# A nanobody against a Nocardiaceae thioesterase family protein

An arginine stands out, long and positively charged, from a loop otherwise rich in alanine, proline and glycine. It belongs to the target, a thioesterase family protein from Nocardiaceae, shown here as what may be a single domain. The binder was a 125-residue nanobody. All structures and binding effects described here were computed, and none was observed experimentally.

Target sequence: MTVTTTTSHSATFEASWKSFDGIHGGLLVASMIRAAVDATGASPAAVSAHLDRPVPPGVAALTVDDVHGGRTVSCRVALADSATALVRLARDVGHTVRTTSSVEPASDDPSTLPRLEIPIDFVPFSQHLDIRPINAARPFAGGDSPEFDVWIRLLDNLDFTTTERSAVLLDALPPGLFATLTMPVAIPTVEFSAHFAPTTPSDSPWHRLRHRTVWATDTLCVDETELFTATGELAAQARQLRRILN

Starting nanobody: EVQLVESGGGLVQPGGSLRLSCAASGVTFSNYIMGWFRQAPGKGREFVATHVVVDGSYRTNYADSVKGRFTISRDNAGNSVYLQMNSLRAEDTAVYYCLFADLDLAWYYGGGFYWGQGTQVTVSS

This is the structural model for those sequences.
């Protein structure tokens, strides 16, 4: 077995991408995907990330190592001391896509739905997003279903590839469980995984995001997320393990 | 500036009744929660009752411990919320806090929750 070289990369995280503790997790995952693509030249298919510490705004170092495989390539990415990921990439995604997408016929045009008006001073990363709820679920409203269904678009899509944008959007929503709660509880993400599907190019910036808590105990929960293009193609899926803090 | 002013607390015997009021100013009444939480000494803040408005739809929620005994209501203008507390018990003794939550801000946890100063309710023989 041949030991591959470690490659070094960097990312610059603007303060406008802060969440409560540090830089938005989806942007961290997007940066690790970018490093993996830069190191391998292949197309991202899957990522599994552990998010151990907050990352502050500013310049952060990334390393890519353990590059191996043939038609599908695997590598490991470390982001500073704070996060690690395994990335699986494909050199050829193929020419035929089959999906069992269950996206129903389109609801109203997203432009006709009211936009969430989130103050940027309070939640800075929200300034990069346009979120329009489809279902009636709201955090802490004590509803019956731990599921959010929204139209969403990224407002400042400066330099993101399709998979980087998907990673950001997949982590845009709070825990599905919030919809059923009646008071605040901290539920941070500790592990994030995603799979990316090839899609038909589209000129619409809109995606549909369906996000739900699949199961919860008194200490842990798992969220699932599906991301669809404006035309209803499945673009990506995610699963997150979260801790429930009391 | 958001301001929430509670009133109506006091001392009452078991089986008695009290009516709490909360007047809100400086808030936007679009998608919101308005209601009551309580905190007994040495304990965490506990959900009591909420009035919830989302996309013009109206709902109330009650903690199991108060269902059938407490009733939340609001005035027609929606600027005040009331908690009618009947059949009071010793375990209802707590500081009662008015809550206003802007559900669009609450989307990202910890935002948009505003609390009153609290009003003491004491149920004692």
């Amino acid at each position: 077995m041949t030991v591959t070289t470690t490659t070094s990369h960097s990312a610059t995280f603007e303060a406008s991408w802060k969440s409560f503790d540090g830089i938005h997790g989806g942007l961290l995952v997007a940066s690790m995907i970018r490093a993996a693509v830069d190191a391998t030249g292949a197309s991202p298919a899957a990522v599994s990330a552990h998010l151990d510490r907050p990352v502050p705004p500013g310049v952060a170092a990334l390393t890519v190592d353990d590059v191996h495989g043939g038609r599908t390539v695997s590598c490991r990415v470390a982001l500073a001391d704070s996060a690690t990921a395994l990335v699986r990439l494909a050199r050829d995604v193929g020419h035929t896509v089959r999906t069992t997408s269950s996206v129903e016929p389109a609801s109203d045009d997203p432009s006709t739905l009211p936009r969430l008006e989130i103050p940027i001073d309070f939640v800075p990363f929200s300034q990069h997003l346009d979120i329009r709820p489809i279902n009636a679920a709201r955090p802490f409203a004590g509803g019956d279903s731990p599921e959010f269904d929204v139209w969403i678009r990224l407002l400042d899509n400066l330099d993101f590839t399709t998979t980087e944008r998907s990673a950001v959007l997949l982590d845009a929503l709070p825990p599905g469980l919030f919809a059923t709660l009646t008071m605040p509880v901290a539920i941070p993400t500790v592990e994030f995984s995603a799979h990316f599907a090839p899609t038909t190019p589209s000129d619409s910036p809109w995606h549909r995001l369906r996000h739900r808590t699949v199961w919860a105990t008194d200490t842990l929960c798992v969220d699932e997320t599906e991301l669809f293009t404006a035309t209803g193609e499945l673009a990506a899926q995610a699963r997150q393990l979260r801790r429930i803090l009391n | 500036e958001v301001q929430l002013v509670e009133s109506g607390g006091g001392l009452v015997q078991p089986g008695g009744s009290l009516r709490l009021s909360c007047a809100a100013s400086g808030v936007t009444f679009s998608n919101y929660i308005m209601g009551w939480f309580r905190q007994a000494p040495g304990k965490g803040r506990e959900f009591v009752a909420t009035h919830v408005v989302v996309d013009g739809s109206y709902r109330t929620n009650y903690a199991d411990s108060v269902k059938g005994r407490f009733t939340i209501s609001r005035d027609n203008a929606g600027n005040s919320v009331y908690l009618q507390m009947n059949s009071l018990r010793a375990e209802d003794t707590a500081v009662y806090y008015c809550l206003f939550a802007d559900l669009d801000l609450a989307w990202y946890y910890g935002g948009g929750f505003y609390w009153g100063q609290g009003t003491q309710v004491t149920v004692s023989s």

Residues are numbered sequentially along each chain, not by an antibody scheme. Every swap was made in the binder, and each variant was compared with the current lead, the best design up to that point.

## The CDR3 and CDR2 loops

The first variant changed aspartate 104 to glutamate and phenylalanine 113 to isoleucine, both in CDR3. The starting design could not be placed reliably on the target, so neither residue had known partners. There was reason to expect weaker binding from the pair. The variant's placement was also uncertain, leaving no contacts to explain the result.

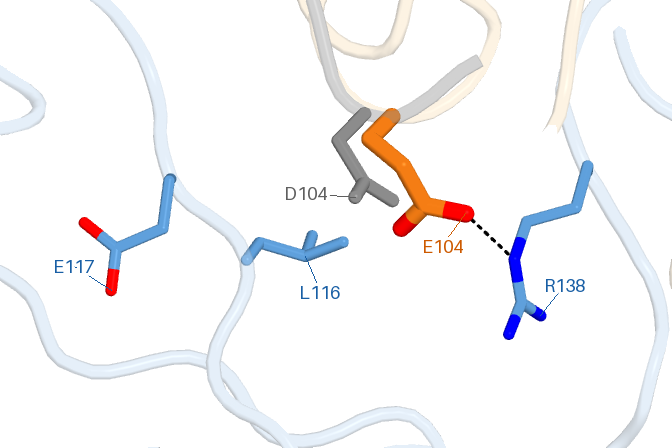
Aspartate 104 to glutamate near target Leu116, Glu117 and Arg138, with the old side chain gray, the new one orange and target residues blue. Here and below, any dashes link polar atoms that lie close in one sampled model; a bond that most other predictions lack is treated as absent in the text.

The next variant changed leucine 103 to tyrosine and tyrosine 109 to methionine, again in CDR3 and without known partners. Where these swaps were made, predicted affinity slipped. No dependable pose emerged, and the cause remained unclear.

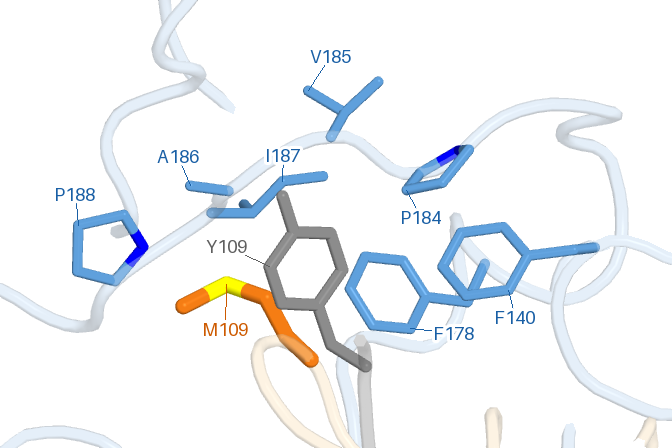
Tyrosine 109 to methionine near target Phe140, Phe178 and Pro184.

Arginine 59 to histidine altered a CDR2 residue whose contacts were likewise unknown. Against the current lead, predicted binding was about the same. The pose was still unresolved, and the starting design was kept.

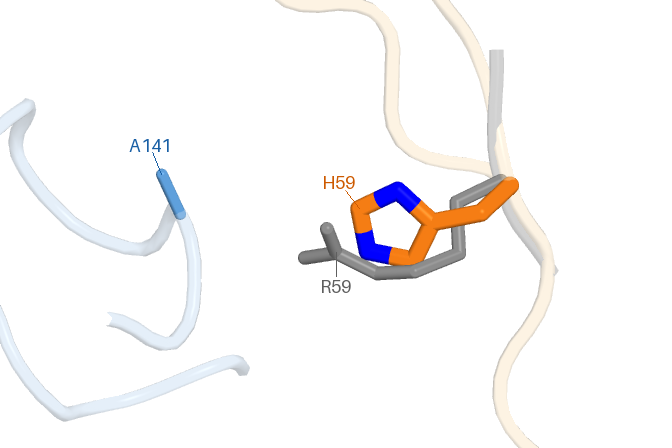
Arginine 59 to histidine near target Ala141, with the old binder laid onto the new pose.

Valine 54 to isoleucine in CDR2 was then paired with tyrosine 109 to glycine in CDR3, neither old residue having an assignable contact. This combination improved predicted binding greatly and became the current lead. A credible pose appeared, with Ile54 against the target's Ala136 and Arg138, and Gly109 just grazing its Phe20, Phe140 and Pro184. Removing a bulky ring may have let CDR3 settle while isoleucine added nonpolar surface, but the two effects could not be separated.

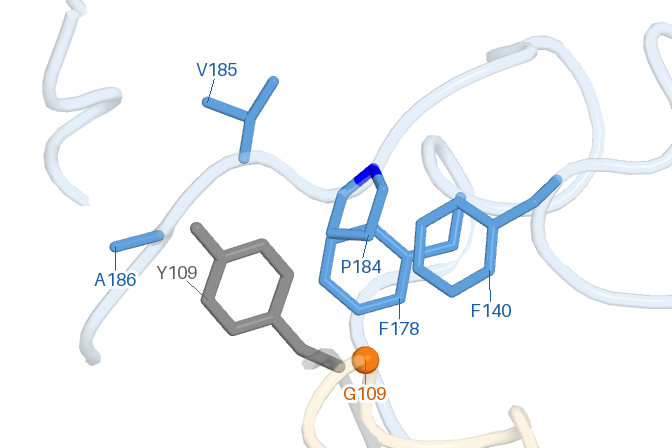
Tyrosine 109 to glycine near target Phe140, Phe178 and Pro184.

## Beside the target's phenylalanines

Glycine 110 to proline replaced a CDR3 residue that lightly brushed the target's Phe20 and Phe122. The variant's computed affinity came out behind the current lead's. Pro110 rested on target Pro184 instead. Proline restricts the backbone, so the loop may have needed a shape that glycine adopts more easily.

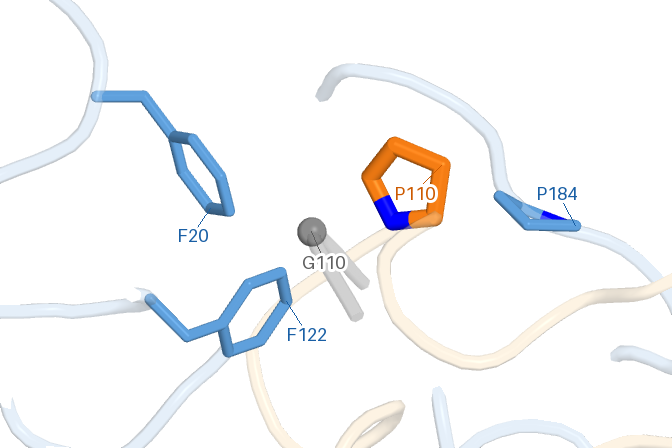
Glycine 110 to proline near target Phe20, Phe122 and Pro184.

Isoleucine 33 to alanine in CDR1 came with tyrosine 108 to phenylalanine in CDR3. Ile33 had skimmed the target's Phe140 and Ala141. Tyr108 had lain against its Phe20, Ile118, Val123, Phe125, Leu173 and Pro174, and hydrogen-bonded to the backbone of Ala172. For this pair, binding was expected to fall.

Ala33 made no steady contact, while Phe108 kept most of the packing but lost Phe20 and the hydrogen bond. New contacts from binder Ala106 to Phe140 and binder Phe113 to Met183 evidently did not compensate. The missing hydroxyl was a plausible cause, since it could satisfy a backbone group in oily surroundings, but the smaller residue at 33 may also have mattered.

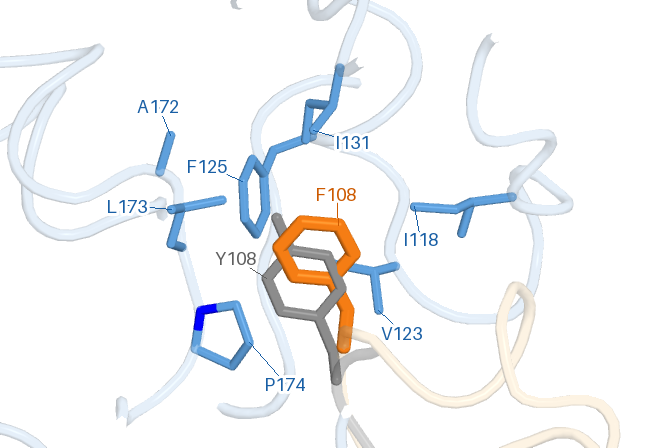
Tyrosine 108 to phenylalanine among target Ile118, Val123, Phe125, Ala172, Leu173 and Pro174.

## Along the target's Glu117 and Arg138 loops

Leucine 105 to arginine changed a CDR3 residue lying against the target's Glu117 and Pro119. There was reason to expect stronger binding, and the swap was carried forward. Arg105 kept the Pro119 contact and hydrogen-bonded to the backbone of Glu117, although binder Asp55 lost a salt bridge to target Arg138. Beside an acidic residue, a side chain with a nonpolar stem and a polar tip probably fitted better than a wholly nonpolar one.

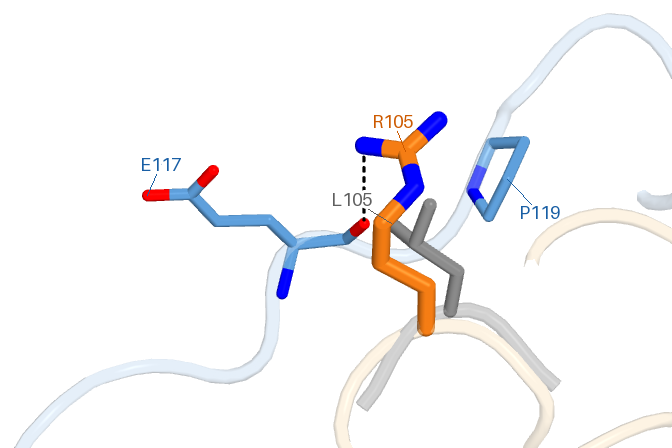
Leucine 105 to arginine beside target Glu117 and Pro119.

Leucine 103 to phenylalanine enlarged a residue that leaned on the target's Arg138 and Ala141. With this swap, predicted affinity was roughly preserved, and the lead kept leucine. Phe103 added target Pro139 to those partners, and binder Asn61 reached Thr182. However, binder Asp104 traded its salt bridge to Arg138 for contacts with Glu117, Arg105 lost its hydrogen bond, and Trp107 lost touch with Arg138. Gains and losses appeared to cancel.

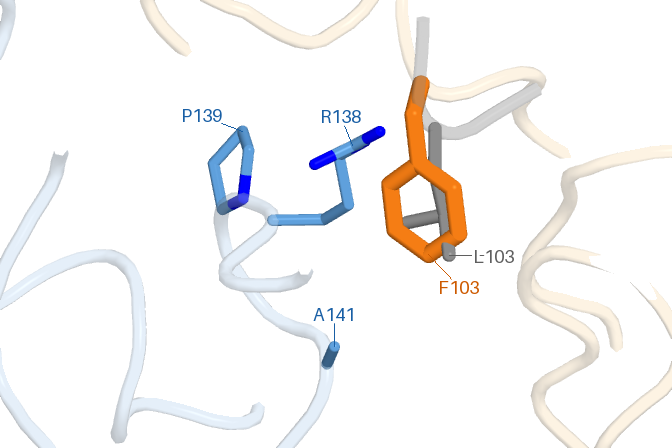
Leucine 103 to phenylalanine beside target Arg138, Pro139 and Ala141.

## Around the target's Ala141

Isoleucine 33 to valine was combined with alanine 101 to valine. Ile33 had only grazed the target's Phe140 and Ala141, and Ala101, in CDR3, had no steady partner. Against the current lead, the pair was predicted to give a better binder, and both swaps were kept. The valines' own contacts were essentially unchanged, but binder Phe113 now met target Met183. Altered packing within the nanobody may have repositioned CDR3, though the contacts did not single out either swap.

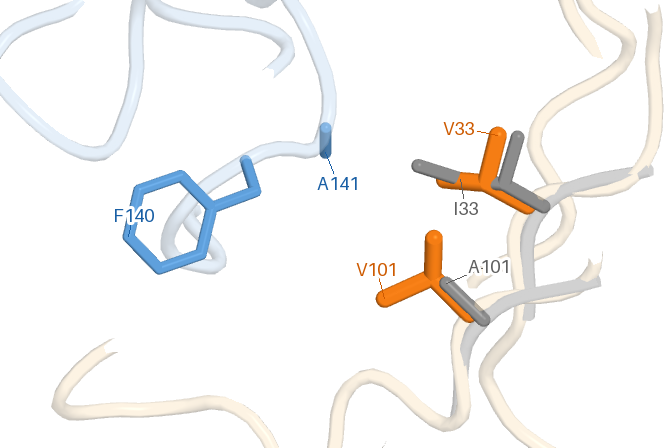
Isoleucine 33 to valine and alanine 101 to valine, with target Phe140 and Ala141.

Next came isoleucine 54 to phenylalanine with glycine 110 to alanine. Ile54 had rested on the target's Ala136 and Arg138, and Gly110 had brushed its Phe122. Together these swaps worsened predicted binding greatly. Phe54 kept Ala136 but exchanged Arg138 for Ala141, and Ala110 pressed on Phe20 and Phe122. Binder Asp104 lost contact with Leu116, as did binder Phe113 with Met183. Extra bulk at either position may have shifted the nanobody on the target.

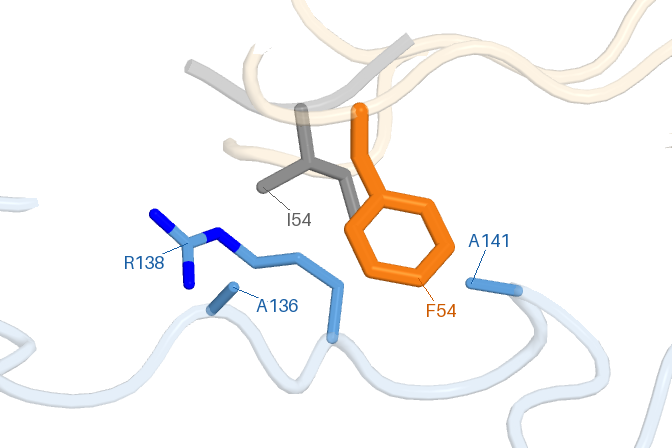
Isoleucine 54 to phenylalanine near target Ala136, Arg138 and Ala141.

## CDR3 near the target's Pro184 and Pro119

Glycine 109 to lysine put a long, charged side chain where the binder had made only glancing contact with the target's Phe140 and Pro184. The variant's modelled affinity came out behind. Lys109 lay against Phe20 and Pro184, a nonpolar setting that offered its charge little. Crowding or the loss of glycine's flexibility may also have contributed.

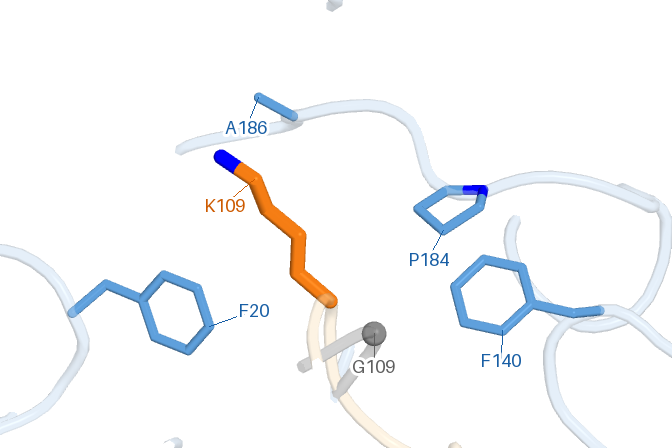
Glycine 109 to lysine near target Phe20, Phe140 and Pro184.

Arginine 105 to tyrosine replaced a residue that, in the current lead, now contacted only the target's Pro119. Binding was expected to hold, and arginine stayed. Tyr105 also covered Pro119, and binder Asp55 regained its salt bridge to Arg138. Tyrosine likewise has a nonpolar body and a polar tip, which suggested that positive charge was dispensable here.

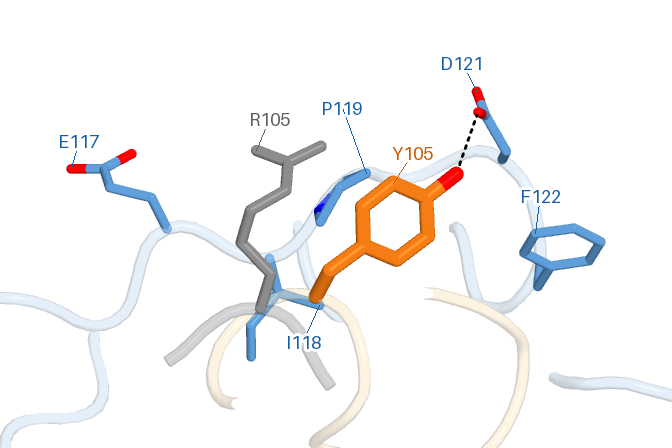
Arginine 105 to tyrosine beside target Glu117, Pro119 and Phe122.

Valine 52 to threonine in CDR2 accompanied glycine 109 to tyrosine, which restored the starting residue. Val52 had skimmed the target's Ala141, and Gly109 its Phe140 and Pro184. There was reason to expect weaker binding. Thr52 still only brushed Ala141, whereas Tyr109 spread across Phe20, Phe178, Val185 and Ala186. Binder Arg59 gained a hydrogen bond to the backbone of Gly142, but framework Phe47 lost Thr182. The result fitted a preference for glycine at 109, although the threonine could have shared responsibility.

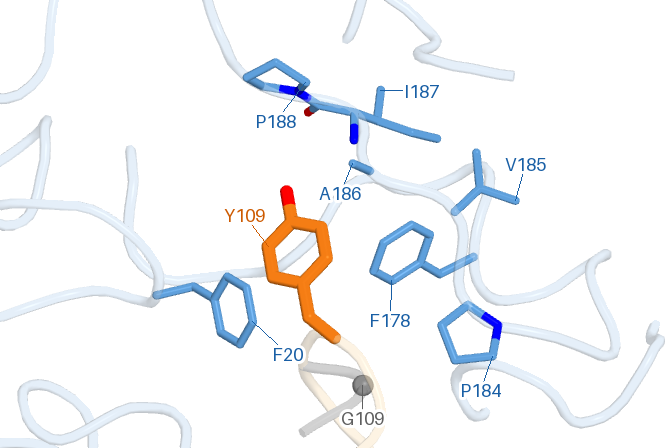
Glycine 109 to tyrosine near target Phe20, Phe178, Val185 and Ala186.

## CDR3 between the target's Leu116 and Arg138

Leucine 103 to isoleucine changed the shape, but not the size, of a side chain touching the target's Arg138 and Ala141. Where this swap was made, computed affinity slipped. Ile103 held only Arg138, and binder Ile54 lost Ala136, even as Val33 closed on Ala141 and Asp55 paired with Arg138. Branching next to the backbone may have spoiled a fit that both leucine and phenylalanine could achieve.

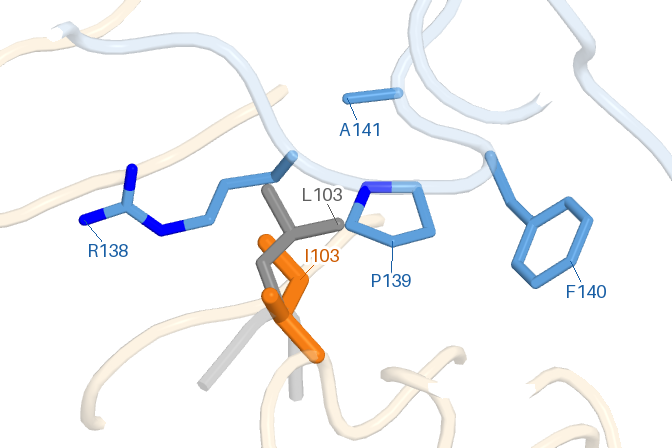
Leucine 103 to isoleucine beside target Arg138, Pro139 and Ala141.

Leucine 103 to tryptophan was paired with aspartate 104 to asparagine. Leu103 had met the target's Arg138 and Ala141, while Asp104 had touched Leu116 and formed a salt bridge with Arg138. Against the current lead, this was predicted to be a far poorer binder.

Trp103 lay on Leu116 and Arg138, and the neutral Asn104 turned to Glu117, hydrogen-bonding to its backbone. Binder Arg59 lost its hydrogen bond to Ala141, and Trp107 lost Pro133 and Arg138, although Val33 and Ala106 gained packing on Ala141 and Phe140, respectively. The large ring, the missing charge or both had probably disturbed the fit around Arg138.

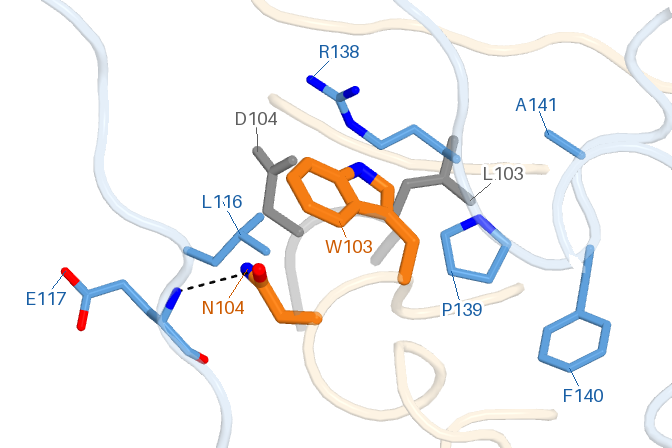
Leucine 103 to tryptophan and aspartate 104 to asparagine near target Leu116, Glu117, Arg138 and Ala141.

Arginine 105 to lysine exchanged one basic residue for another over the target's Pro119. This swap left predicted binding about the same and was not adopted. Lys105 kept the Pro119 contact, consistent with a position that accepted several polar-tipped side chains.

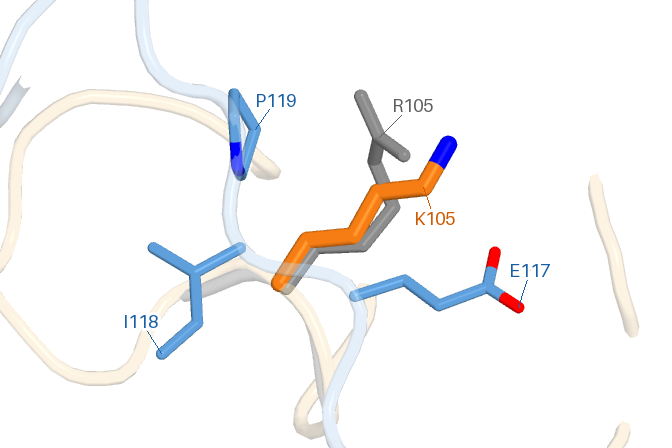
Arginine 105 to lysine beside target Glu117, Ile118 and Pro119.

Tryptophan 107 to phenylalanine trimmed a CDR3 residue nestled among the target's Leu116, Ile118, Pro133, Arg138, Pro139, Phe148, Leu173 and Pro174. The variant's predicted affinity came out about even, and tryptophan was retained. Phe107 gave up Pro133, Arg138 and Phe148 but gained Ile131, and the salt bridge to Arg138 passed from binder Asp104 to Asp55. The smaller ring apparently still filled enough of this hydrophobic pocket.

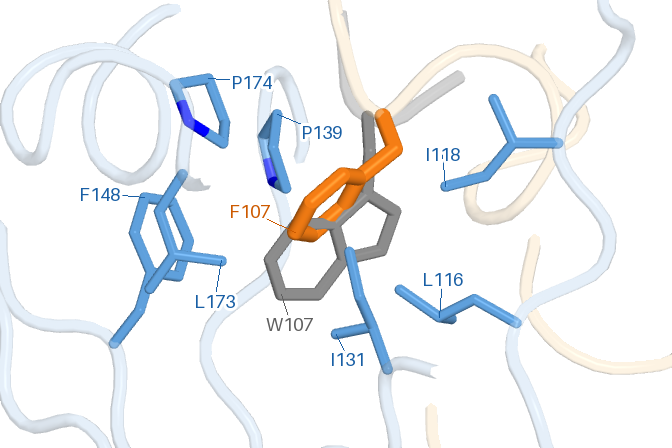
Tryptophan 107 to phenylalanine among target Leu116, Ile118, Ile131, Pro139, Phe148, Leu173 and Pro174.

## The whole interface

The best design overall carried isoleucine 33 to valine, valine 54 to isoleucine, alanine 101 to valine, leucine 105 to arginine and tyrosine 109 to glycine. It was predicted to bind far better than the start, with a confidently modelled interface.

Final nanobody: EVQLVESGGGLVQPGGSLRLSCAASGVTFSNYVMGWFRQAPGKGREFVATHVVIDGSYRTNYADSVKGRFTISRDNAGNSVYLQMNSLRAEDTAVYYCLFVDLDRAWYGGGGFYWGQGTQVTVSS

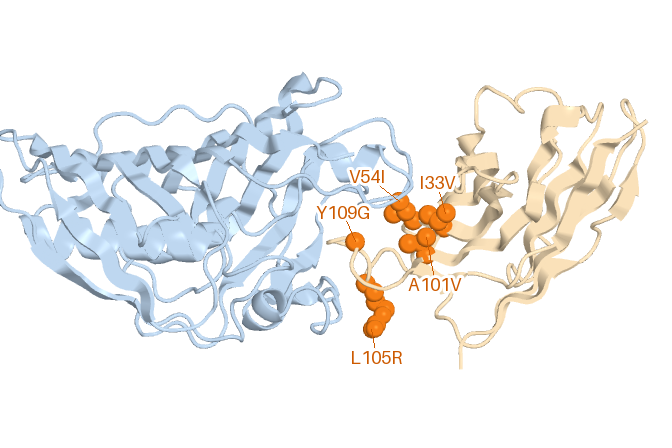
The final complex, with the target pale blue, the binder pale orange and the side chains that differ from the start as orange spheres.

The predictions favored two neighboring aromatic residues at the heart of the interface, against the target's hydrophobic surface around Ile118, Leu173 and Pro174. Binder position 107 accepted tryptophan or phenylalanine, and tyrosine at 108 also supplied a hydrogen bond to the Ala172 backbone. Around target Arg138, they favored leucine or phenylalanine at 103 and, less certainly, isoleucine at 54 and an acidic partner such as Asp104. Over Pro119, position 105 accepted arginine, lysine or tyrosine.

The supporting contacts came from binder Arg59 and Asn61, which hydrogen-bonded to the Ala141 backbone, and from Phe37, Phe47, Phe113 and Trp115, which together covered target Thr182 to Pro184. Valines at 33 and 101 were favored as a pair.

The predictions argued against replacing glycine at 109 or 110 and against isoleucine at 103. They also disfavored a large ring at 54, tryptophan at 103, a neutral residue at 104 and loss of the hydroxyl at 108, although each of these was tested only alongside another swap.